Interviewer: The target is a bacterial MmcQ/YjbR family DNA-binding protein: MTTHDDVRRICSRLPGAVEGVDRFGFSVEVKGKFKGFLWTWAERIDPKKARVVNDSVLAIIVPGLAAKDAINQSDPDKYIIDPHYNGFPAVLVRLDAVDPEELEDLIVEAWRCKAPPALVKQYDTSTQ

The starting nanobody, numbered sequentially like the target, is: QVQLQESGGGLVQPGGSLRLSCAASGLSIDEYSASWYRQAPGKERELVATTTPFGGLTQYADSVKGRFTISRDNAKNTVSLQMNSLKPEDTAVYYCNLFLDTSLRDEDYWGQGTQVTVSS

The two are predicted to dock like this:
């Protein structure tokens, strides 16, 4: 079982990662833009009402649709399928089901998708 | 074709409020990062506020934190900026921006801008 504090701890090691405002999530600043790489999922509970934030599920960017499909198929208990995200390269992971090492791998890869090459190189050098 | 139309600018006294709106056509804003930028005369364009795809999180420039609120209404396909406690230094042309940067797509759209003037 993982928590938002586990996510904060992981992101604290990622160069340029910044926690969001209003809602839990992280982005990286690139050339005056903030590129989000993880955030809480908004769930459609009632089809006639607005979606409701579910703090137990994170949307996490993945490198592409092939990676998304592979991850989603790996364990249906860990990953939610939401048609609203069809065609968008992100997975929806249950924090109460994912193990900490898997969560860290997902988050680091999400950050790599958005971070400038110089920051990725800085990170790779420091972790080798 | 994609078009972004800003509205809601105008002249306001210091301490006043304005609400900017950006209507998008030719796309659904859901999967785009939505932002407001501003440019004052003689200065570079700067980020004011941004929200991620699906409205997942927001970020603000330090100069506007606590005073401005970005929001999106996916049903109306609009992005808004509520600007409270306005100061003369907030005077600028405000631009709506939608961008998408994934491994699959790289898209960046801008509106024409709306003037905000804060003066006594």
């Amino acid at each position: 079982m993982t928590t938002h504090d586990d996510v904060r701890r992981i992101c604290s090691r990622l160069p340029g990662a910044v926690e969001g405002v209003d809602r839990f999530g992280f982005s990286v600043e690139v050339k005056g833009k903030f590129k989000g790489f993880l955030w809480t999922w908004a769930e459609r509970i009632d089809p006639k009402k607005a979606r409701v934030v579910n703090d137990s599920v994170l949307a996490i960017i993945v490198p592409g649709l092939a990676a998304k499909d592979a991850i989603n198929q790996s364990d249906p208990d860990k990953y939610i399928i939401d048609p609203h995200y069809n065609g968008f390269p992100a997975v929806l992971v249950r924090l109460d089901a994912v193990d900490p090492e898997e969560l860290e791998d997902l988050i680091v890869e999400a950050w790599r998708c958005k971070a400038p090459p110089a920051l990725v190189k800085q990170y790779d050098t420091s972790t080798q | 074709q994609v078009q972004l139309q800003e509205s809601g600018g105008g002249l306001v006294q210091p301490g006043g409020s304005l609400r900017l709106s950006c209507a998008a056509s030719g796309l659904s804003i859901d999967e785009y990062s939505a932002s407001w930028y501003r440019q004052a005369p003689g200065k570079e364009r700067e980020l004011v506020a941004t929200t991620t795809p699906f409205g997942g999180l927001t970020q603000y420039a330090d100069s506007v934190k606590g005073r401005f609120t970005i929001s999106r209404d996916n049903a109306k396909n609009t992005v808004s900026l509520q600007m409270n406690s306005l100061k003369p230094e907030d005077t600028a042309v405000y631009y709506c921006n939608l961008f998408l940067d994934t491994s699959l797509r790289d898209e960046d759209y801008w509106g024409q801008g709306t003037q905000v003037t804060v003066s006594s």

Designer: All structures and binding changes here are computed predictions, not measurements.

Interviewer: Suppose someone swaps in D30→E in the binder's CDR1. Is that a predicted upgrade?

Designer: No, more of a wash. Both acids hydrogen-bond to the target's H84. The longer glutamate also rests against it, with no apparent benefit, so D30 stays.

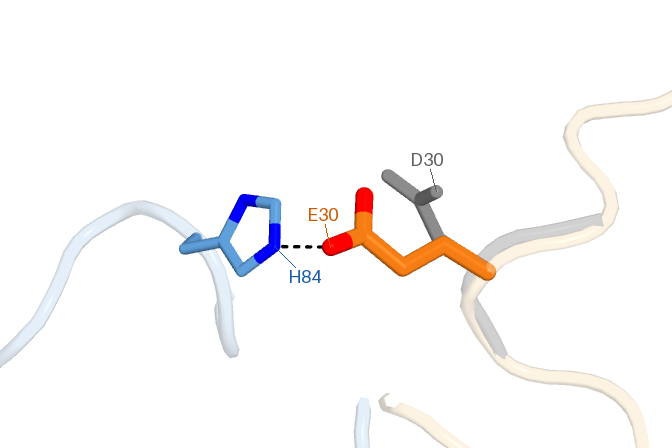
D30→E beside target H84, with the old side chain gray, the new one orange and the target's residues blue. These views use one predicted model apiece and draw its polar contacts as dashes; the text follows the consensus of the predictions, so the two can differ.

Interviewer: Is predicted binding worse or better with S103→W in CDR3?

Designer: Far worse. Serine hydrogen-bonds to the backbone of target P63, while the mutant cannot be placed reliably. Tryptophan may be too bulky for that close approach.

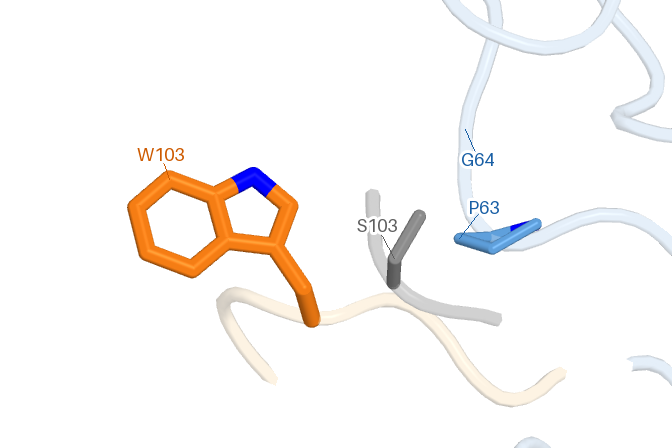
S103→W near target P63 and G64, with the mutant laid onto the earlier design's pose.

Interviewer: Does G55→D in CDR2 make this a better binder in the model?

Designer: No, a worse one. The backbone hydrogen bond to target R23 survives, but aspartate forms no salt bridge with it. Binder L57 shifts from target G20 to W39, and binder N97 loses its hydrogen bond to target K33. Perhaps the loop needs glycine's flexibility.

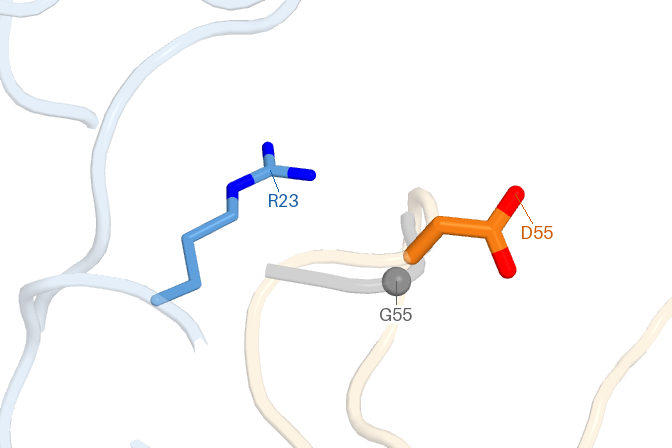
G55→D beside target R23.

Interviewer: Tell me plainly whether F54→H in CDR2 is expected to help or harm binding.

Designer: It harms it greatly. Phenylalanine nestles against the target's H84, Y85 and F88, and with histidine no dependable pose emerges. A smaller, more polar ring probably suits that aromatic patch poorly.

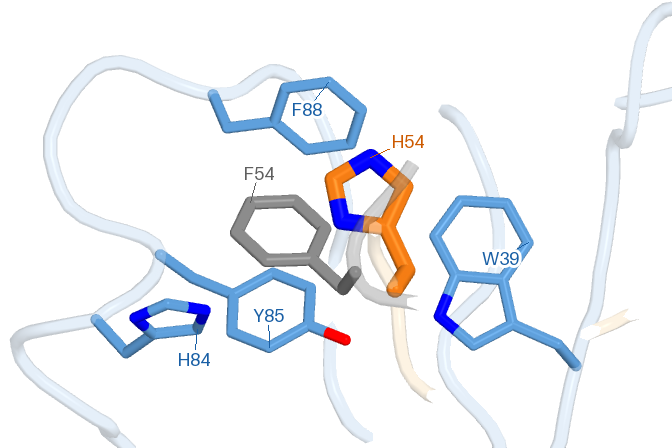
F54→H among target W39, H84, Y85 and F88.

Interviewer: Is computed binding gained or reduced with L100→Y in CDR3?

Designer: Gained, and this mutant becomes the baseline. Leucine only grazes target F88, and tyrosine brushes G87 and F88. A ring may cover that edge better, but such faint contacts don't explain the gain.

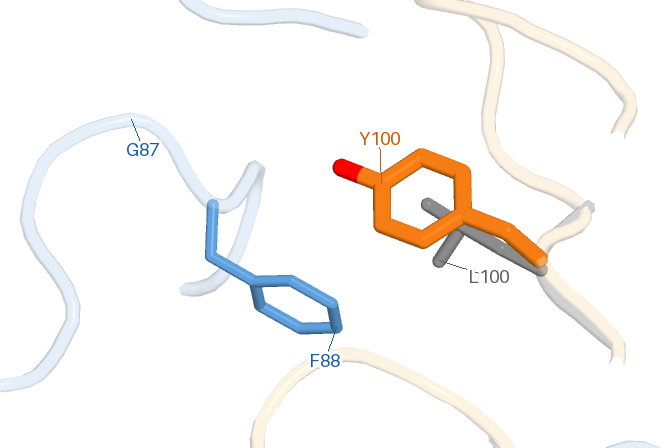
L100→Y near target G87 and F88.

Interviewer: Suppose we add T58→S in CDR2. Would the model call that an upgrade?

Designer: Yes, an upgrade, and it joins Y100 in the baseline. Both residues pair backbone to backbone with target V21 and hydrogen-bond to D22. Dropping the methyl group may let the loop settle, since binder L57 now reaches target W39.

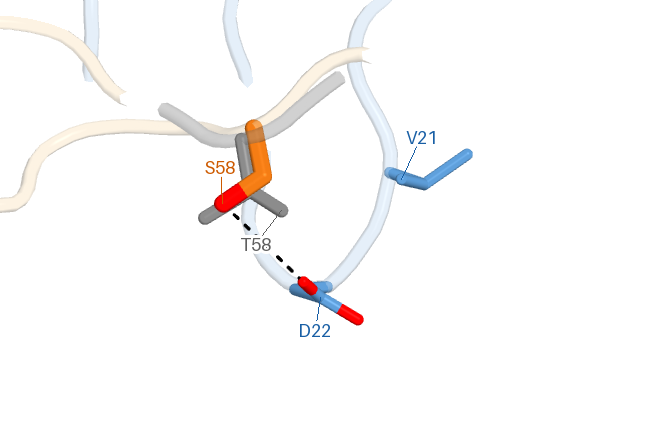
T58→S beside target V21 and D22.

Interviewer: Is modelled binding worse or better with G56→P in CDR2?

Designer: Worse. Proline leans on target R23 and W39, but the backbone hydrogen bonds to R23 from binder positions 55 and 56 both disappear. Proline restricts the backbone and has no amide hydrogen, so it plausibly disturbs this turn.

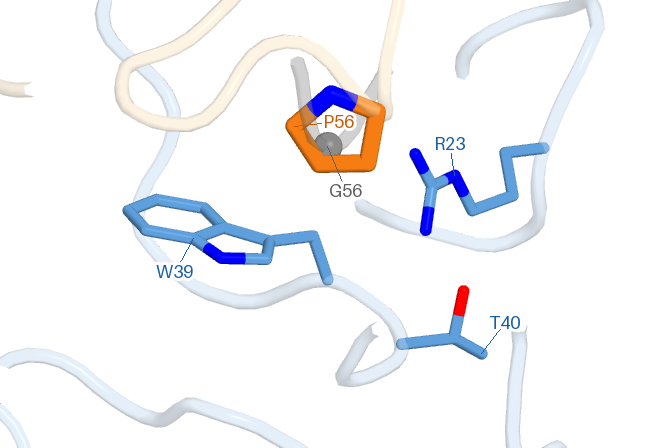
G56→P near target R23, W39 and T40.

Interviewer: Does F54→L make for a better binder, as predicted?

Designer: No, a much worse one. Leucine still touches target H84, Y85 and F88, so the list of partners doesn't explain it. Given the histidine result too, I infer that the patch prefers a ring that is both flat and nonpolar.

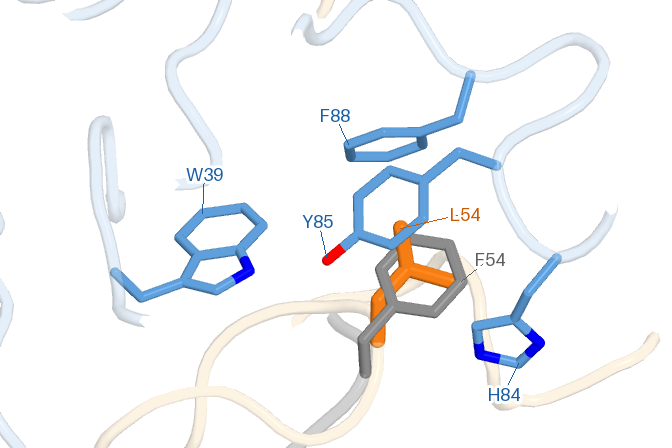
F54→L among target W39, H84, Y85 and F88.

Interviewer: Plainly, does S58→D help or harm predicted binding?

Designer: It harms it badly. Serine hydrogen-bonds to target V21 and D22, whereas the mutant has no trustworthy placement. Aspartate would put a negative charge beside D22, so repulsion is a likely cause.

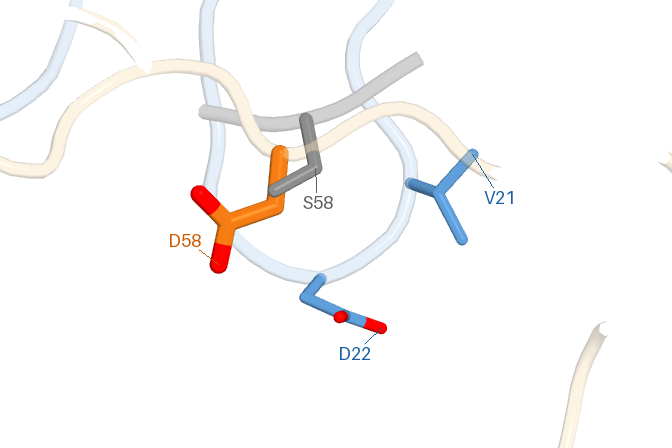
S58→D beside target V21 and D22.

Interviewer: Is expected binding gained or reduced with F54→H, now that the baseline carries Y100 and S58?

Designer: Sharply reduced, and again the pose is uncertain. Those two replacements apparently cannot make up for losing phenylalanine against target H84, Y85 and F88.

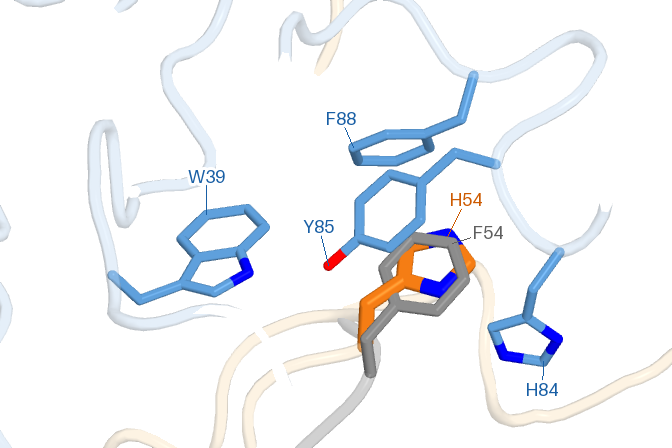
F54→H in the updated baseline, near target W39, H84, Y85 and F88.

Interviewer: Suppose someone puts in F54→V. Would that be a predicted upgrade?

Designer: No, a large downgrade, with no convincing pose. Valine is nonpolar but short and branched, and probably cannot span the target's aromatic patch. As with leucine, being hydrophobic seems insufficient.

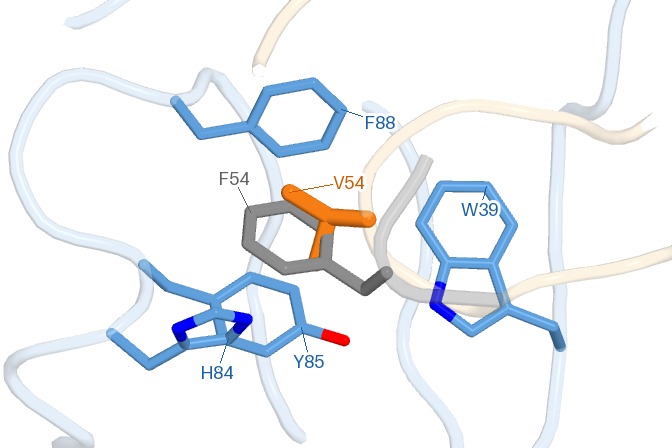
F54→V among target W39, H84, Y85 and F88.

Interviewer: Is computed binding worse or better with G56→Y?

Designer: Far worse. Tyrosine lies against target R23 and A42, but both glycine positions lose their backbone hydrogen bonds to R23. Binder D30 also lets go of target H84, and binder L57 of W39. As with proline, new packing seems a poor trade for the turn's original shape.

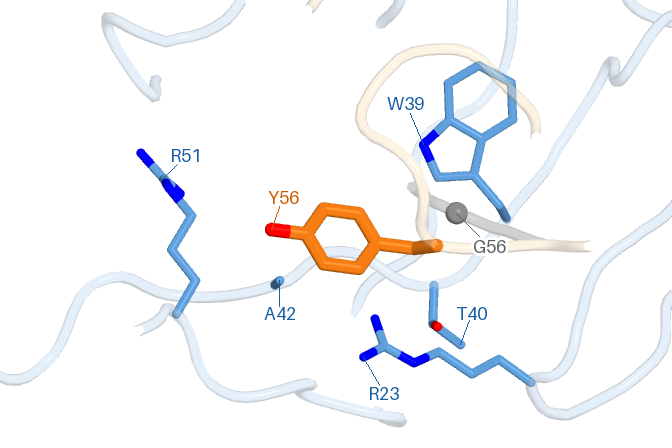
G56→Y near target R23, W39 and A42.

Interviewer: Does F99→W in CDR3 make this a better binder in the prediction?

Designer: No, it's much the same. In the baseline, phenylalanine rests on target K33. Tryptophan reaches K35 too, but binder S58 loses a hydrogen bond to target D22. Either ring can plausibly lie along a lysine's hydrocarbon stem, and F99 stays.

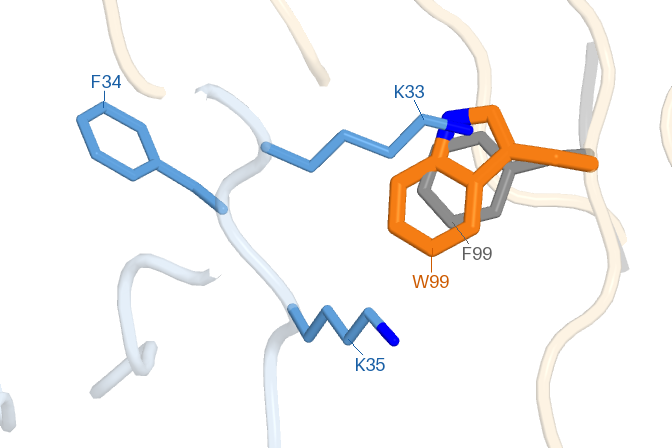
F99→W beside target K33, F34 and K35.

Interviewer: Tell me whether G55→R is expected to help or harm binding.

Designer: It harms it severely. Glycine's backbone bonds to target R23, while this mutant cannot be positioned with any certainty. Repulsion from R23 may contribute, but aspartate also loses ground here, suggesting that having a side chain is itself costly.

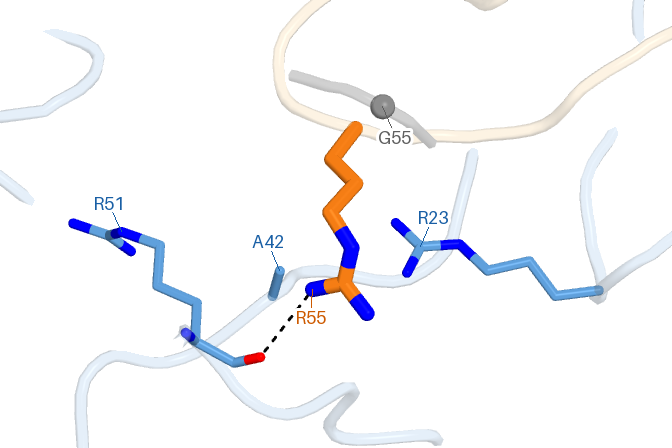
G55→R near target R23, A42 and R51.

Interviewer: Is modelled binding gained or reduced with P53→L in CDR2?

Designer: Greatly reduced. Leucine keeps proline's contacts with target W39 and F88, but binder E31 comes away from F88 and binder T52 from W39. Proline's compact, rigid ring probably lets those neighbours sit close.

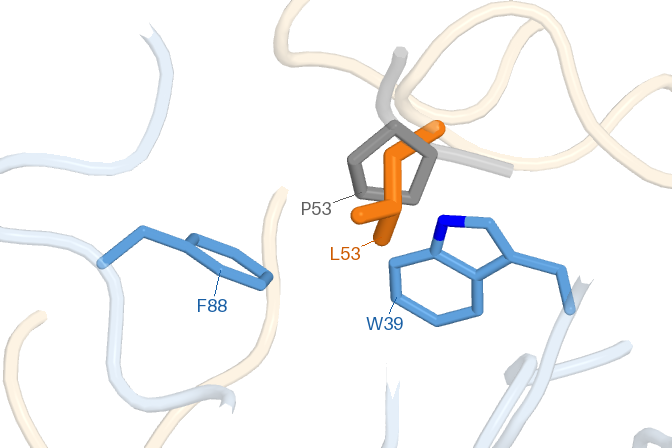
P53→L beside target W39 and F88.

Interviewer: Suppose someone swaps in L57→F in CDR2. Would that upgrade predicted binding?

Designer: Yes, and this mutant is the new baseline. Leucine touches target G20, G25, F26 and W39. Phenylalanine keeps those and adds R23, S27 and G36. The target's glycines likely leave a shallow hollow that a flat ring fills more completely.

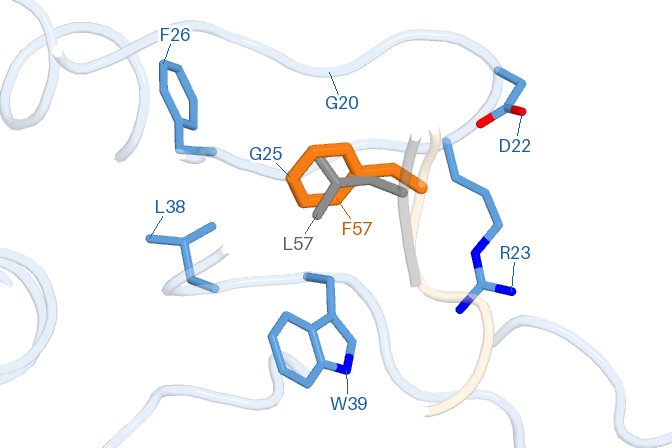
L57→F among target G20, R23, G25, F26 and W39.

Interviewer: With F57 in place, is predicted binding worse or better with P53→L?

Designer: Worse, though less drastically than before. Leucine again contacts target W39 and F88, and again binder E31 and T52 lose their packing. Binder F54 now reaches target W39, which may soften the loss, but P53 stays.

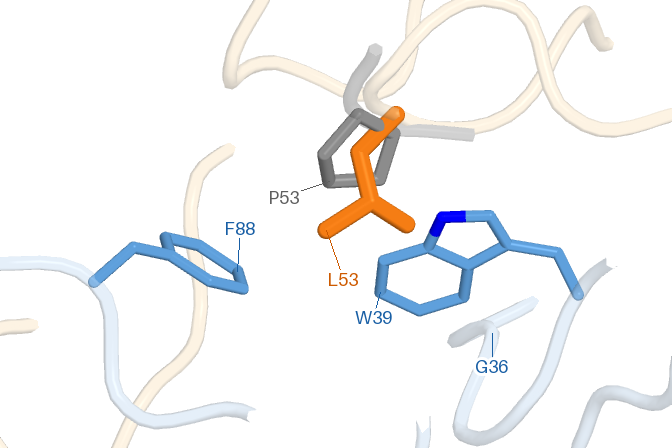
P53→L in the F57 baseline, near target G36, W39 and F88.

Interviewer: Which design comes out best overall?

Designer: The one carrying L100→Y, T58→S and L57→F. Its predicted binding is far better than the starting design's, and its interface is modelled with confidence. Its sequence is: QVQLQESGGGLVQPGGSLRLSCAASGLSIDEYSASWYRQAPGKERELVATTTPFGGFSQYADSVKGRFTISRDNAKNTVSLQMNSLKPEDTAVYYCNLFYDTSLRDEDYWGQGTQVTVSS

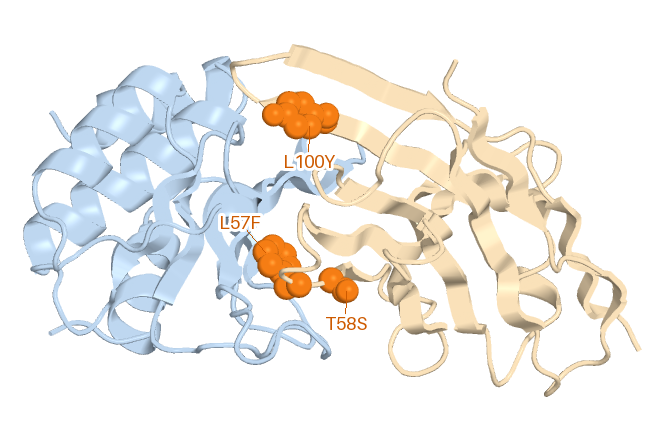
The whole final complex, with the target pale blue, the binder pale orange and the side chains that differ from the start as orange spheres.

Interviewer: What does this target want from a binder?

Designer: The predictions favor a closely fitted CDR2. They want compact proline at binder position 53 against target W39 and F88, phenylalanine at 54 against H84, Y85 and F88, and glycines at 55 and 56 with their backbones bonded to R23. Position 57 does best with a flat ring over target G25 and F26, and 58 with a small hydroxyl side chain beside D22.

In CDR3, they favor tyrosine over leucine at 100 near target F88, and serine over tryptophan at 103 by P63, while either ring tried at 99 serves. Binder D101 and D108 form modelled salt bridges with target K35 and K33, respectively, though neither is varied here.

The things to avoid are side chains on the glycine pair, smaller or more polar substitutes for F54, an acid facing target D22, and extra bulk at 53 or 103. Added contacts tend to cost predicted binding here when they come at the expense of CDR2's backbone hydrogen bonds.